Q: The target is bacterial ribosome-binding factor A: MASSHRVGRVRETLMREFSDIVRGLKDPRVRFVTVVDTDVSPDLRYATMYVSVIGSEEARIGATKALQGATAYIRREVARRLPMRYVPEISVTYDETAERAARLTLLIDRANAGESTAVEDAESPS

The starting minibinder is: NDESEVEKVNEMRKIMIPIALSIISFLLDILKEKTKKNPKKKEVYEEMYEWFKELKEKAKNVKSPRYLVKRLKVLLPLVIVFYKIVQ

The predicted pose of the binder on its target:
Amino acid sequence: MASSHRVGRVRETLMREFSDIVRGLKDPRVRFVTVVDTDVSPDLRYATMYVSVIGSEEARIGATKALQGATAYIRREVARRLPMRYVPEISVTYDETAERAARLTLLIDRANAGESTAVEDAESPS
Amino acid sequence: NDESEVEKVNEMRKIMIPIALSIISFLLDILKEKTKKNPKKKEVYEEMYEWFKELKEKAKNVKSPRYLVKRLKVLLPLVIVFYKIVQ
Repeated sequence: MASSHRVGRVRETLMREFSDIVRGLKDPRVRFVTVVDTDVSPDLRYATMYVSVIGSEEARIGATKALQGATAYIRREVARRLPMRYVPEISVTYDETAERAARLTLLIDRANAGESTAVEDAESPS
Repeated sequence: NDESEVEKVNEMRKIMIPIALSIISFLLDILKEKTKKNPKKKEVYEEMYEWFKELKEKAKNVKSPRYLVKRLKVLLPLVIVFYKIVQ
């Protein structure tokens, strides 16, 4: 098993490379994807790319499926870019954290503002 | 040794997770009663509770303690802020 400092360095390096690789993908389903975090197993054999996307539920599903279908390509790009003896197997997981935090913040703000505003935002909720 | 340090950090995280969930659960129990008569506040409570349920379920078989702690560090402050608002 690798030390916690080496795992952290590999995680940070992979985070940067994943972000750059995803930005270069031509698939329109991944156009607005952000790589928000990366995790690497202690033995450096497995990496998880956590992604978020701006858009509808269908956009989230489509982006996740596109990236999951591209993991072999992404792994080959990592192998080309980084001097690693063994490139980890890559999985993709959608990260809901930012969306849920933003939604909660909005709901809290609306509940705290509280007044007689029940009809006002039927047309354009944020 | 380095291997022992890695295991200690992950064991600390595995201890932190139940503690954070217990704090969130306690606050949500209070928030359930304090928000039930205000539809907008009840909506906040329900969204927090659903997210808490999902994280609690993931805590039963923790694959990444680091990542789960990171998500709890986002949810807990939001619950505390809302608790202060509705008290």

How does it sit?

A: Every structure and outcome here is computed, not measured. The binder's second and third helices lie against a target helix bearing Thr97, Ala101, Leu104, Leu107 and Ile108. The third helix also reaches a target strand carrying Asp37 and Asp39, while the first touches the target's N-terminus.

Q: Binder Trp51 rests on target Thr97, Arg100, Ala101 and Leu104. What does Trp51Glu do?

A: It is predicted to impair binding. Glutamate touches only Arg100, and probably cannot cover this partly nonpolar surface as the broad ring does.

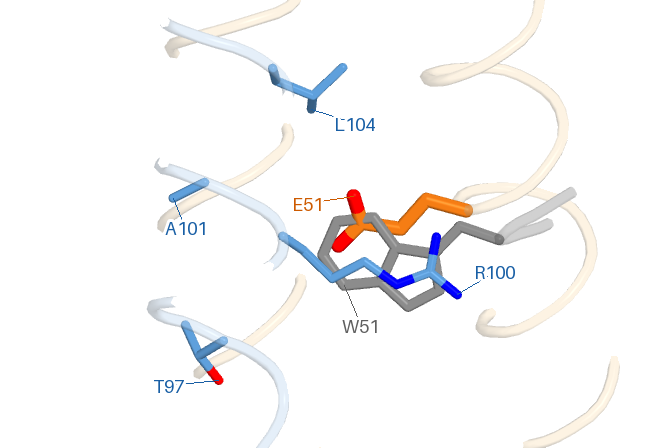
Trp51Glu beside target Thr97, Arg100, Ala101 and Leu104, with the old side chain gray, the new one orange and target residues blue. The close-ups each come from a single predicted structure, whose polar contacts are dashed; the description keeps to bonds found in a majority of the models.

Q: What about Lys40Ala + Glu54Asp + Ile85Phe? Lys40 touches target Ala111 near Arg110, Glu54 pairs with target Arg100, and Ile85 meets target Asn112.

A: The predicted effect is neutral, so the start remains the running best. Both packing contacts persist. Ala40 removes a like charge near Arg110 while Asp54 loses the salt bridge, changes that may offset each other.

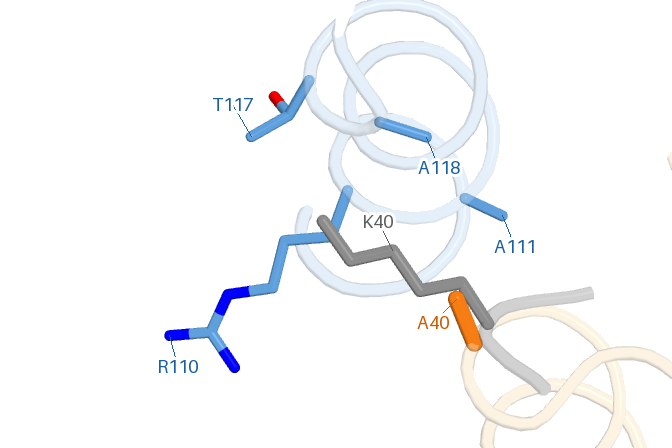
Lys40Ala with target Arg110 and Ala111.

Q: In Glu7Asp + Arg71Gly + Leu78Phe, Glu7 has no lasting partner, Arg71 hydrogen-bonds to target Thr97, and Leu78 touches target Ala101 and Leu104. How does it fare?

A: The calculation disfavors it. Gly71 loses its contact and may loosen the helix. Phe78 reaches target Ile108, but binder Met48 and Phe82 lose that residue, suggesting crowding.

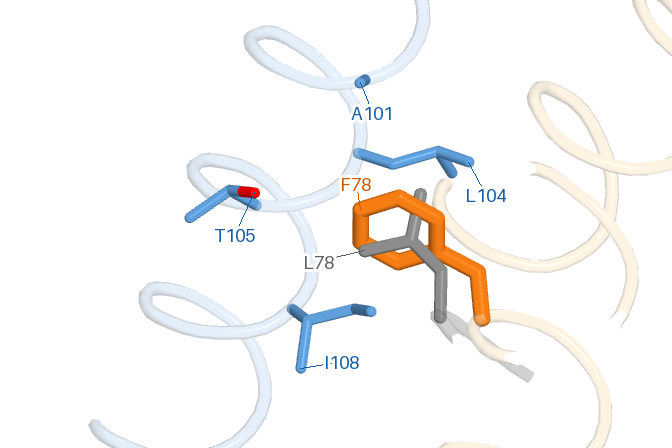
Leu78Phe with target Ala101, Leu104 and Ile108.

Q: And Glu54Trp + Arg66Asn + Phe82Ile? These replace the partner of target Arg100, an arginine bridging target Asp37 and Asp39, and a ring against target Ile108.

A: The modelled interaction gets weaker. Trp54 lies against target Glu96, Ile82 still touches Ile108, and Asn66 makes only a backbone hydrogen bond to Asp39. The lost salt bridges are plausible causes, though no replacement is isolated.

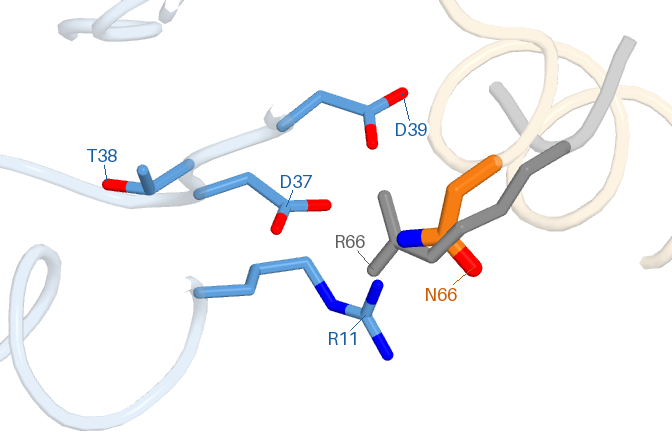
Arg66Asn with target Arg11, Asp37, Thr38 and Asp39.

Q: Tyr67 sits against target Tyr50 and hydrogen-bonds to target Asp95. What happens with Tyr67His?

A: It is expected to enhance affinity and becomes the running best. Histidine keeps both partners and adds packing and a hydrogen bond with target Asp37. The compact polar ring seems to fit well between the aspartates.

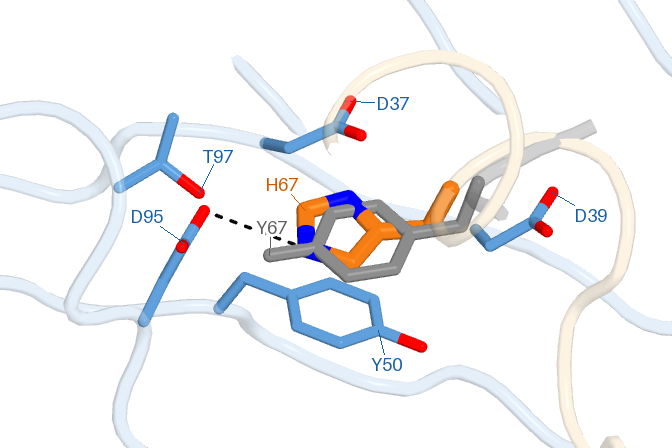
Tyr67His with target Asp37, Tyr50 and Asp95.

Q: On that background, consider Val6Ala + Val44Thr + Ser64Tyr. Val6 touches target Ser4 and Pro42, Val44 meets target Leu107 and Ile108, and Ser64 hydrogen-bonds to target Asp39.

A: The predicted effect is negative, and the binder shifts. Ala6 only grazes Ser4, Tyr64 leans on Asp39 without the hydrogen bond, and Thr44 loses Ile108. A hydroxyl may suit that nonpolar patch poorly.

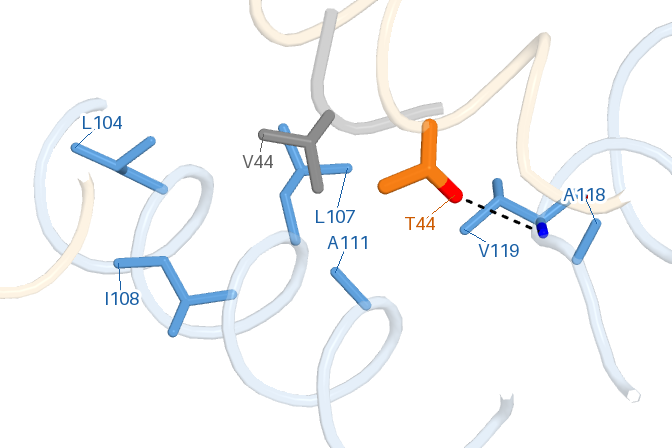
Val44Thr with target Leu107, Ile108 and Ala111.

Q: What of Met48Leu + Glu50Asp + His67Trp? Met48 spans target Leu104 and Ile108, Glu50 brushes target Arg100, and His67 bonds to target Asp37 and Asp95.

A: This variant is predicted to impair binding. Leu48 no longer reaches Ile108, and Trp67 keeps only target Tyr50. Either the shorter reach or the missing hydrogen bonds could be responsible.

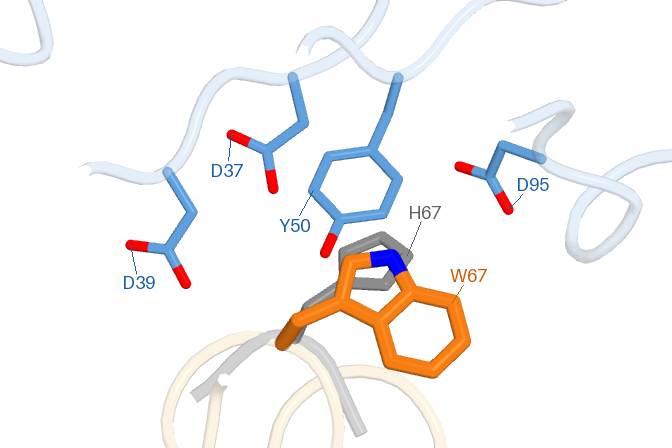
His67Trp with target Asp37, Tyr50 and Asp95.

Q: Glu54 pairs with target Arg100 close to target Glu96. What does Glu54Asp do alone?

A: Predicted binding is essentially unchanged, and it is not kept. The shorter acid loses Arg100, as does binder Glu47, suggesting that these salt bridges contribute little.

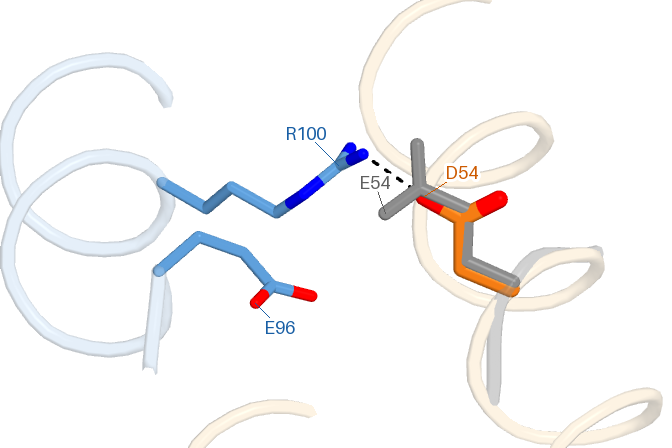
Glu54Asp with target Glu96 and Arg100.

Q: How about Pro39Lys + His67Lys + Ile85Lys? Pro39 has no stable contact, His67 sits between target Asp37 and Asp95, and Ile85 touches target Asn112.

A: It is expected to reduce affinity. Lys67 forms salt bridges with both aspartates, Lys85 keeps Asn112, and Lys39 finds no partner. Binder Arg71 loses its pairing with Asp95, perhaps through competition, but the contacts give no clear explanation.

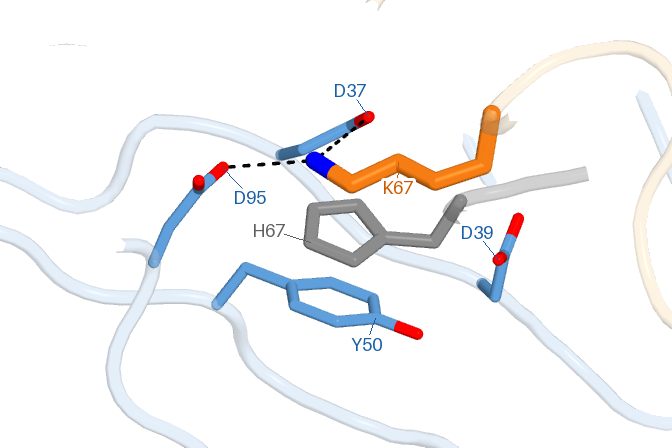
His67Lys with target Asp37, Tyr50 and Asp95.

Q: And Asp2Thr + Val6Phe + Lys70Asn? Asp2 touches target Ser3, Val6 meets target Ser4 and Pro42, and Lys70 pairs with target Asp37.

A: The modelled interaction weakens. Thr2 moves to target His5, Phe6 keeps only Ser4, and Asn70 loses contact. Removing a positive charge beside Asp37 is one likely cost.

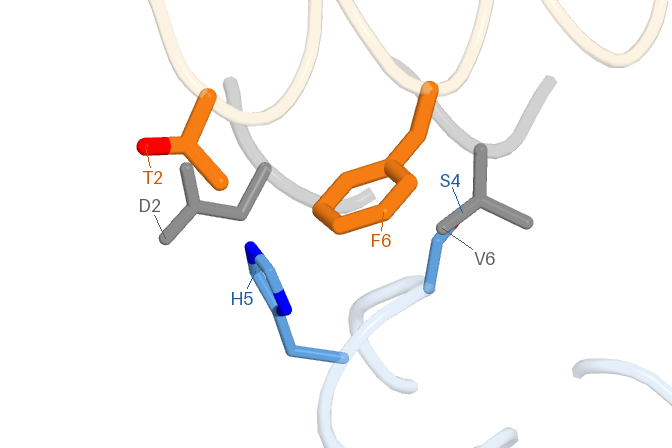
Val6Phe and Asp2Thr with target Ser4 and His5, the old binder overlaid on the new pose.

Q: Lys70Arg + Leu78Ile + Phe82Met changes that partner of Asp37, plus the residues covering target Ala101, Leu104 and Ile108. What follows?

A: The calculation shows no real preference, and the running best stands. Arg70 keeps the salt bridge and adds a hydrogen bond to the backbone of target Val36. Ile78 and Met82 retain their positions' partners, so preserving charge and nonpolar character appears sufficient.

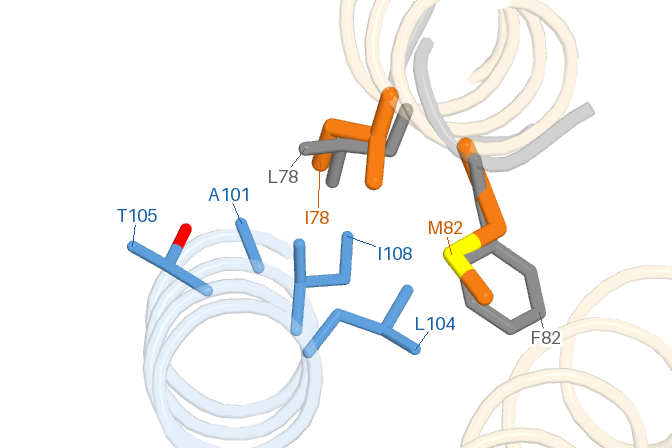
Leu78Ile and Phe82Met with target Ala101, Leu104 and Ile108.

Q: Leu55 makes no consistent contact with the target. What does Leu55Tyr bring?

A: The predicted effect is negative. Tyrosine hydrogen-bonds to target Arg100, but the binder moves, and its Glu43 and Lys40 lose target Arg103 and Ala111. Accommodating the ring may cost more than the bond returns.

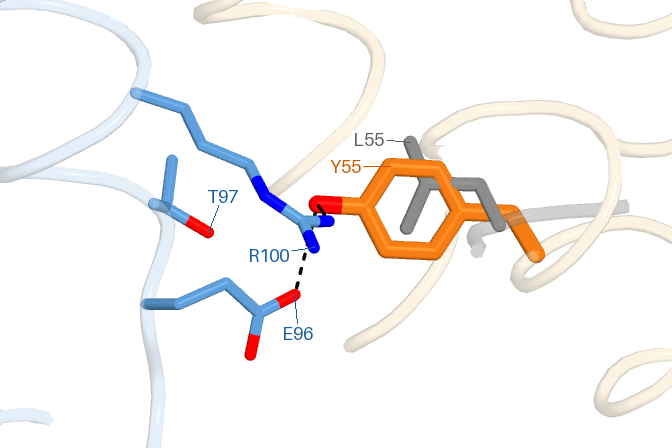
Leu55Tyr with target Glu96, Thr97 and Arg100.

Q: What about Glu3Lys + Glu5Lys + Glu54Asp? Glu3 contacts target Ala2 and Pro42, Glu5 skims target Ser4, and Glu54 pairs with target Arg100.

A: Modelled binding stays about level, and nothing is carried forward. Lys3 touches target Met1, Lys5 has no partner, and Asp54 loses its salt bridge. Charge at this end of the first helix seems unimportant.

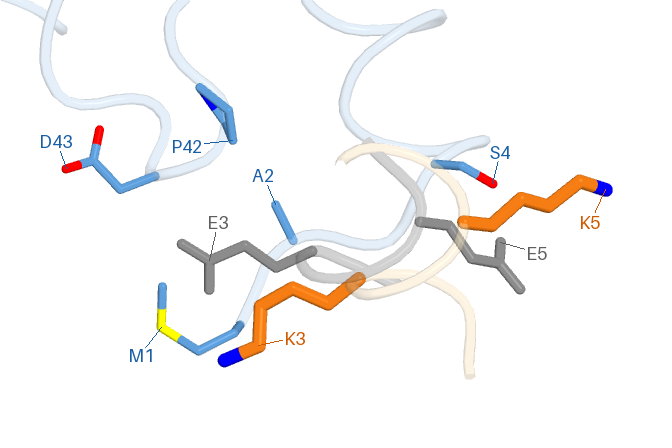
Glu3Lys and Glu5Lys with target Met1, Ala2, Ser4 and Pro42.

Q: In Lys41Arg + Val44Pro + Arg66Gln, Lys41 grazes target Ala111, Val44 covers target Leu107 and Ile108, and Arg66 bridges target Asp37 and Asp39. How does that go?

A: It is disfavored by the calculation, and the pose changes. Arg41 brushes target Glu115 and Ser116, Pro44 meets target Thr117 instead of the nonpolar pair, and Gln66 forms no salt bridges. Both proline's strain on the helix and the lost charge could contribute.

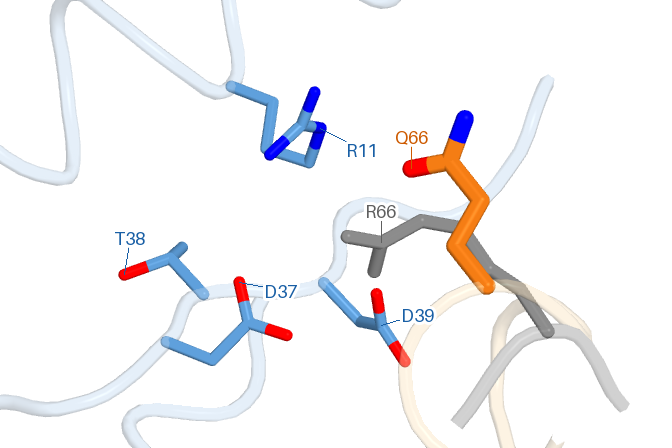
Arg66Gln with target Arg11, Asp37, Thr38 and Asp39.

Q: And Asn38Gln + Glu50Asp + Arg71Gln? Asn38 has no regular partner, Glu50 brushes target Arg100, and Arg71 bonds to target Asp95 and the backbone of Tyr94.

A: Expected affinity hardly changes, so the running best remains. Gln38 and Asp50 make only glancing contacts. Gln71 hydrogen-bonds to target Thr97 instead, suggesting that a neutral polar group can serve here.

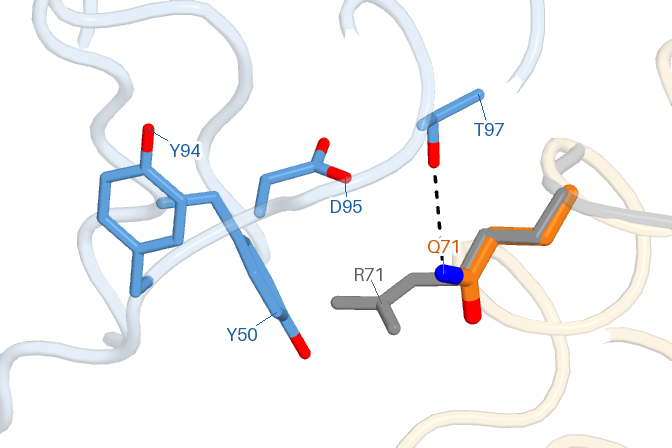
Arg71Gln with target Tyr94, Asp95 and Thr97.

Q: Trp51 still covers target Thr97, Arg100, Ala101 and Leu104. What does Trp51Phe do?

A: It is predicted to impair binding severely. Phenylalanine touches the same residues, yet the binder shifts and its Glu43 loses target Arg103. Tryptophan's larger ring may set the spacing between the helices, which neither phenylalanine nor glutamate would reproduce.

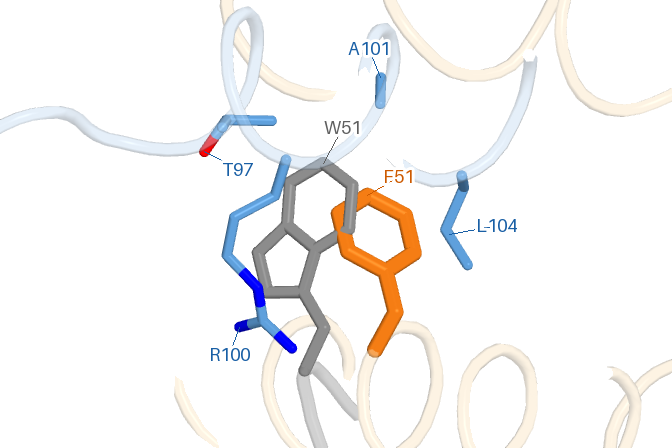
Trp51Phe with target Thr97, Arg100, Ala101 and Leu104.

Q: What about Val6Ala + Glu54Asp + Ser64Tyr? Val6 touches target Ser4 and Pro42, Glu54 pairs with target Arg100, and Ser64 hydrogen-bonds to target Asp39.

A: The modelled interaction gets stronger, and all three replacements are kept. Ala6 retains Ser4, Asp54 holds Arg100 this time, and Tyr64 spreads across target Asp39, Val40 and Thr48. That added coverage may help, though its share is not isolated. Ala6 and Tyr64 were disfavored alongside Thr44, which points to threonine as the earlier liability, although that variant also lacked Asp54.

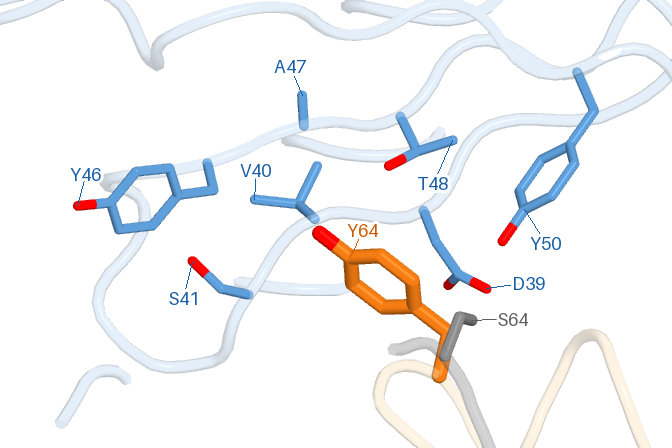
Ser64Tyr with target Asp39, Val40 and Thr48.

Q: Which design is best overall?

A: The one carrying Val6Ala + Glu54Asp + Ser64Tyr + Tyr67His. It is predicted to bind far better than the start, with a confidently modelled interface.

Its sequence is: NDESEAEKVNEMRKIMIPIALSIISFLLDILKEKTKKNPKKKEVYEEMYEWFKDLKEKAKNVKYPRHLVKRLKVLLPLVIVFYKIVQ

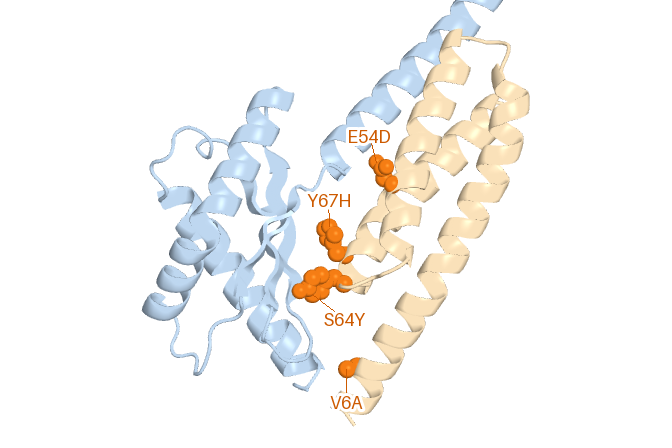
The final complex, with the target pale blue, the binder pale orange and side chains that differ from the start as orange spheres.

Q: What does this target want from a binder?

A: Along the target's helix, the predictions favor tryptophan at binder position 51, with nonpolar side chains at 44, 48, 78 and 82 covering target Ala101, Leu104, Leu107 and Ile108. Binder Glu43 and Glu47 complement target Arg103.

At the acidic strand, they favor histidine at binder position 67 and, on evidence from combined replacements, arginine at 66, lysine or arginine at 70, and tyrosine at 64. Position 54 accepts either acid, and 71 tolerates glutamine.

They argue against a smaller residue at 51 or tyrosine at 55 and, less directly, against threonine or proline at 44 and neutral replacements at 66 and 70. A new hydrogen bond or salt bridge is not enough to improve predicted binding if the packing between the helices is disturbed.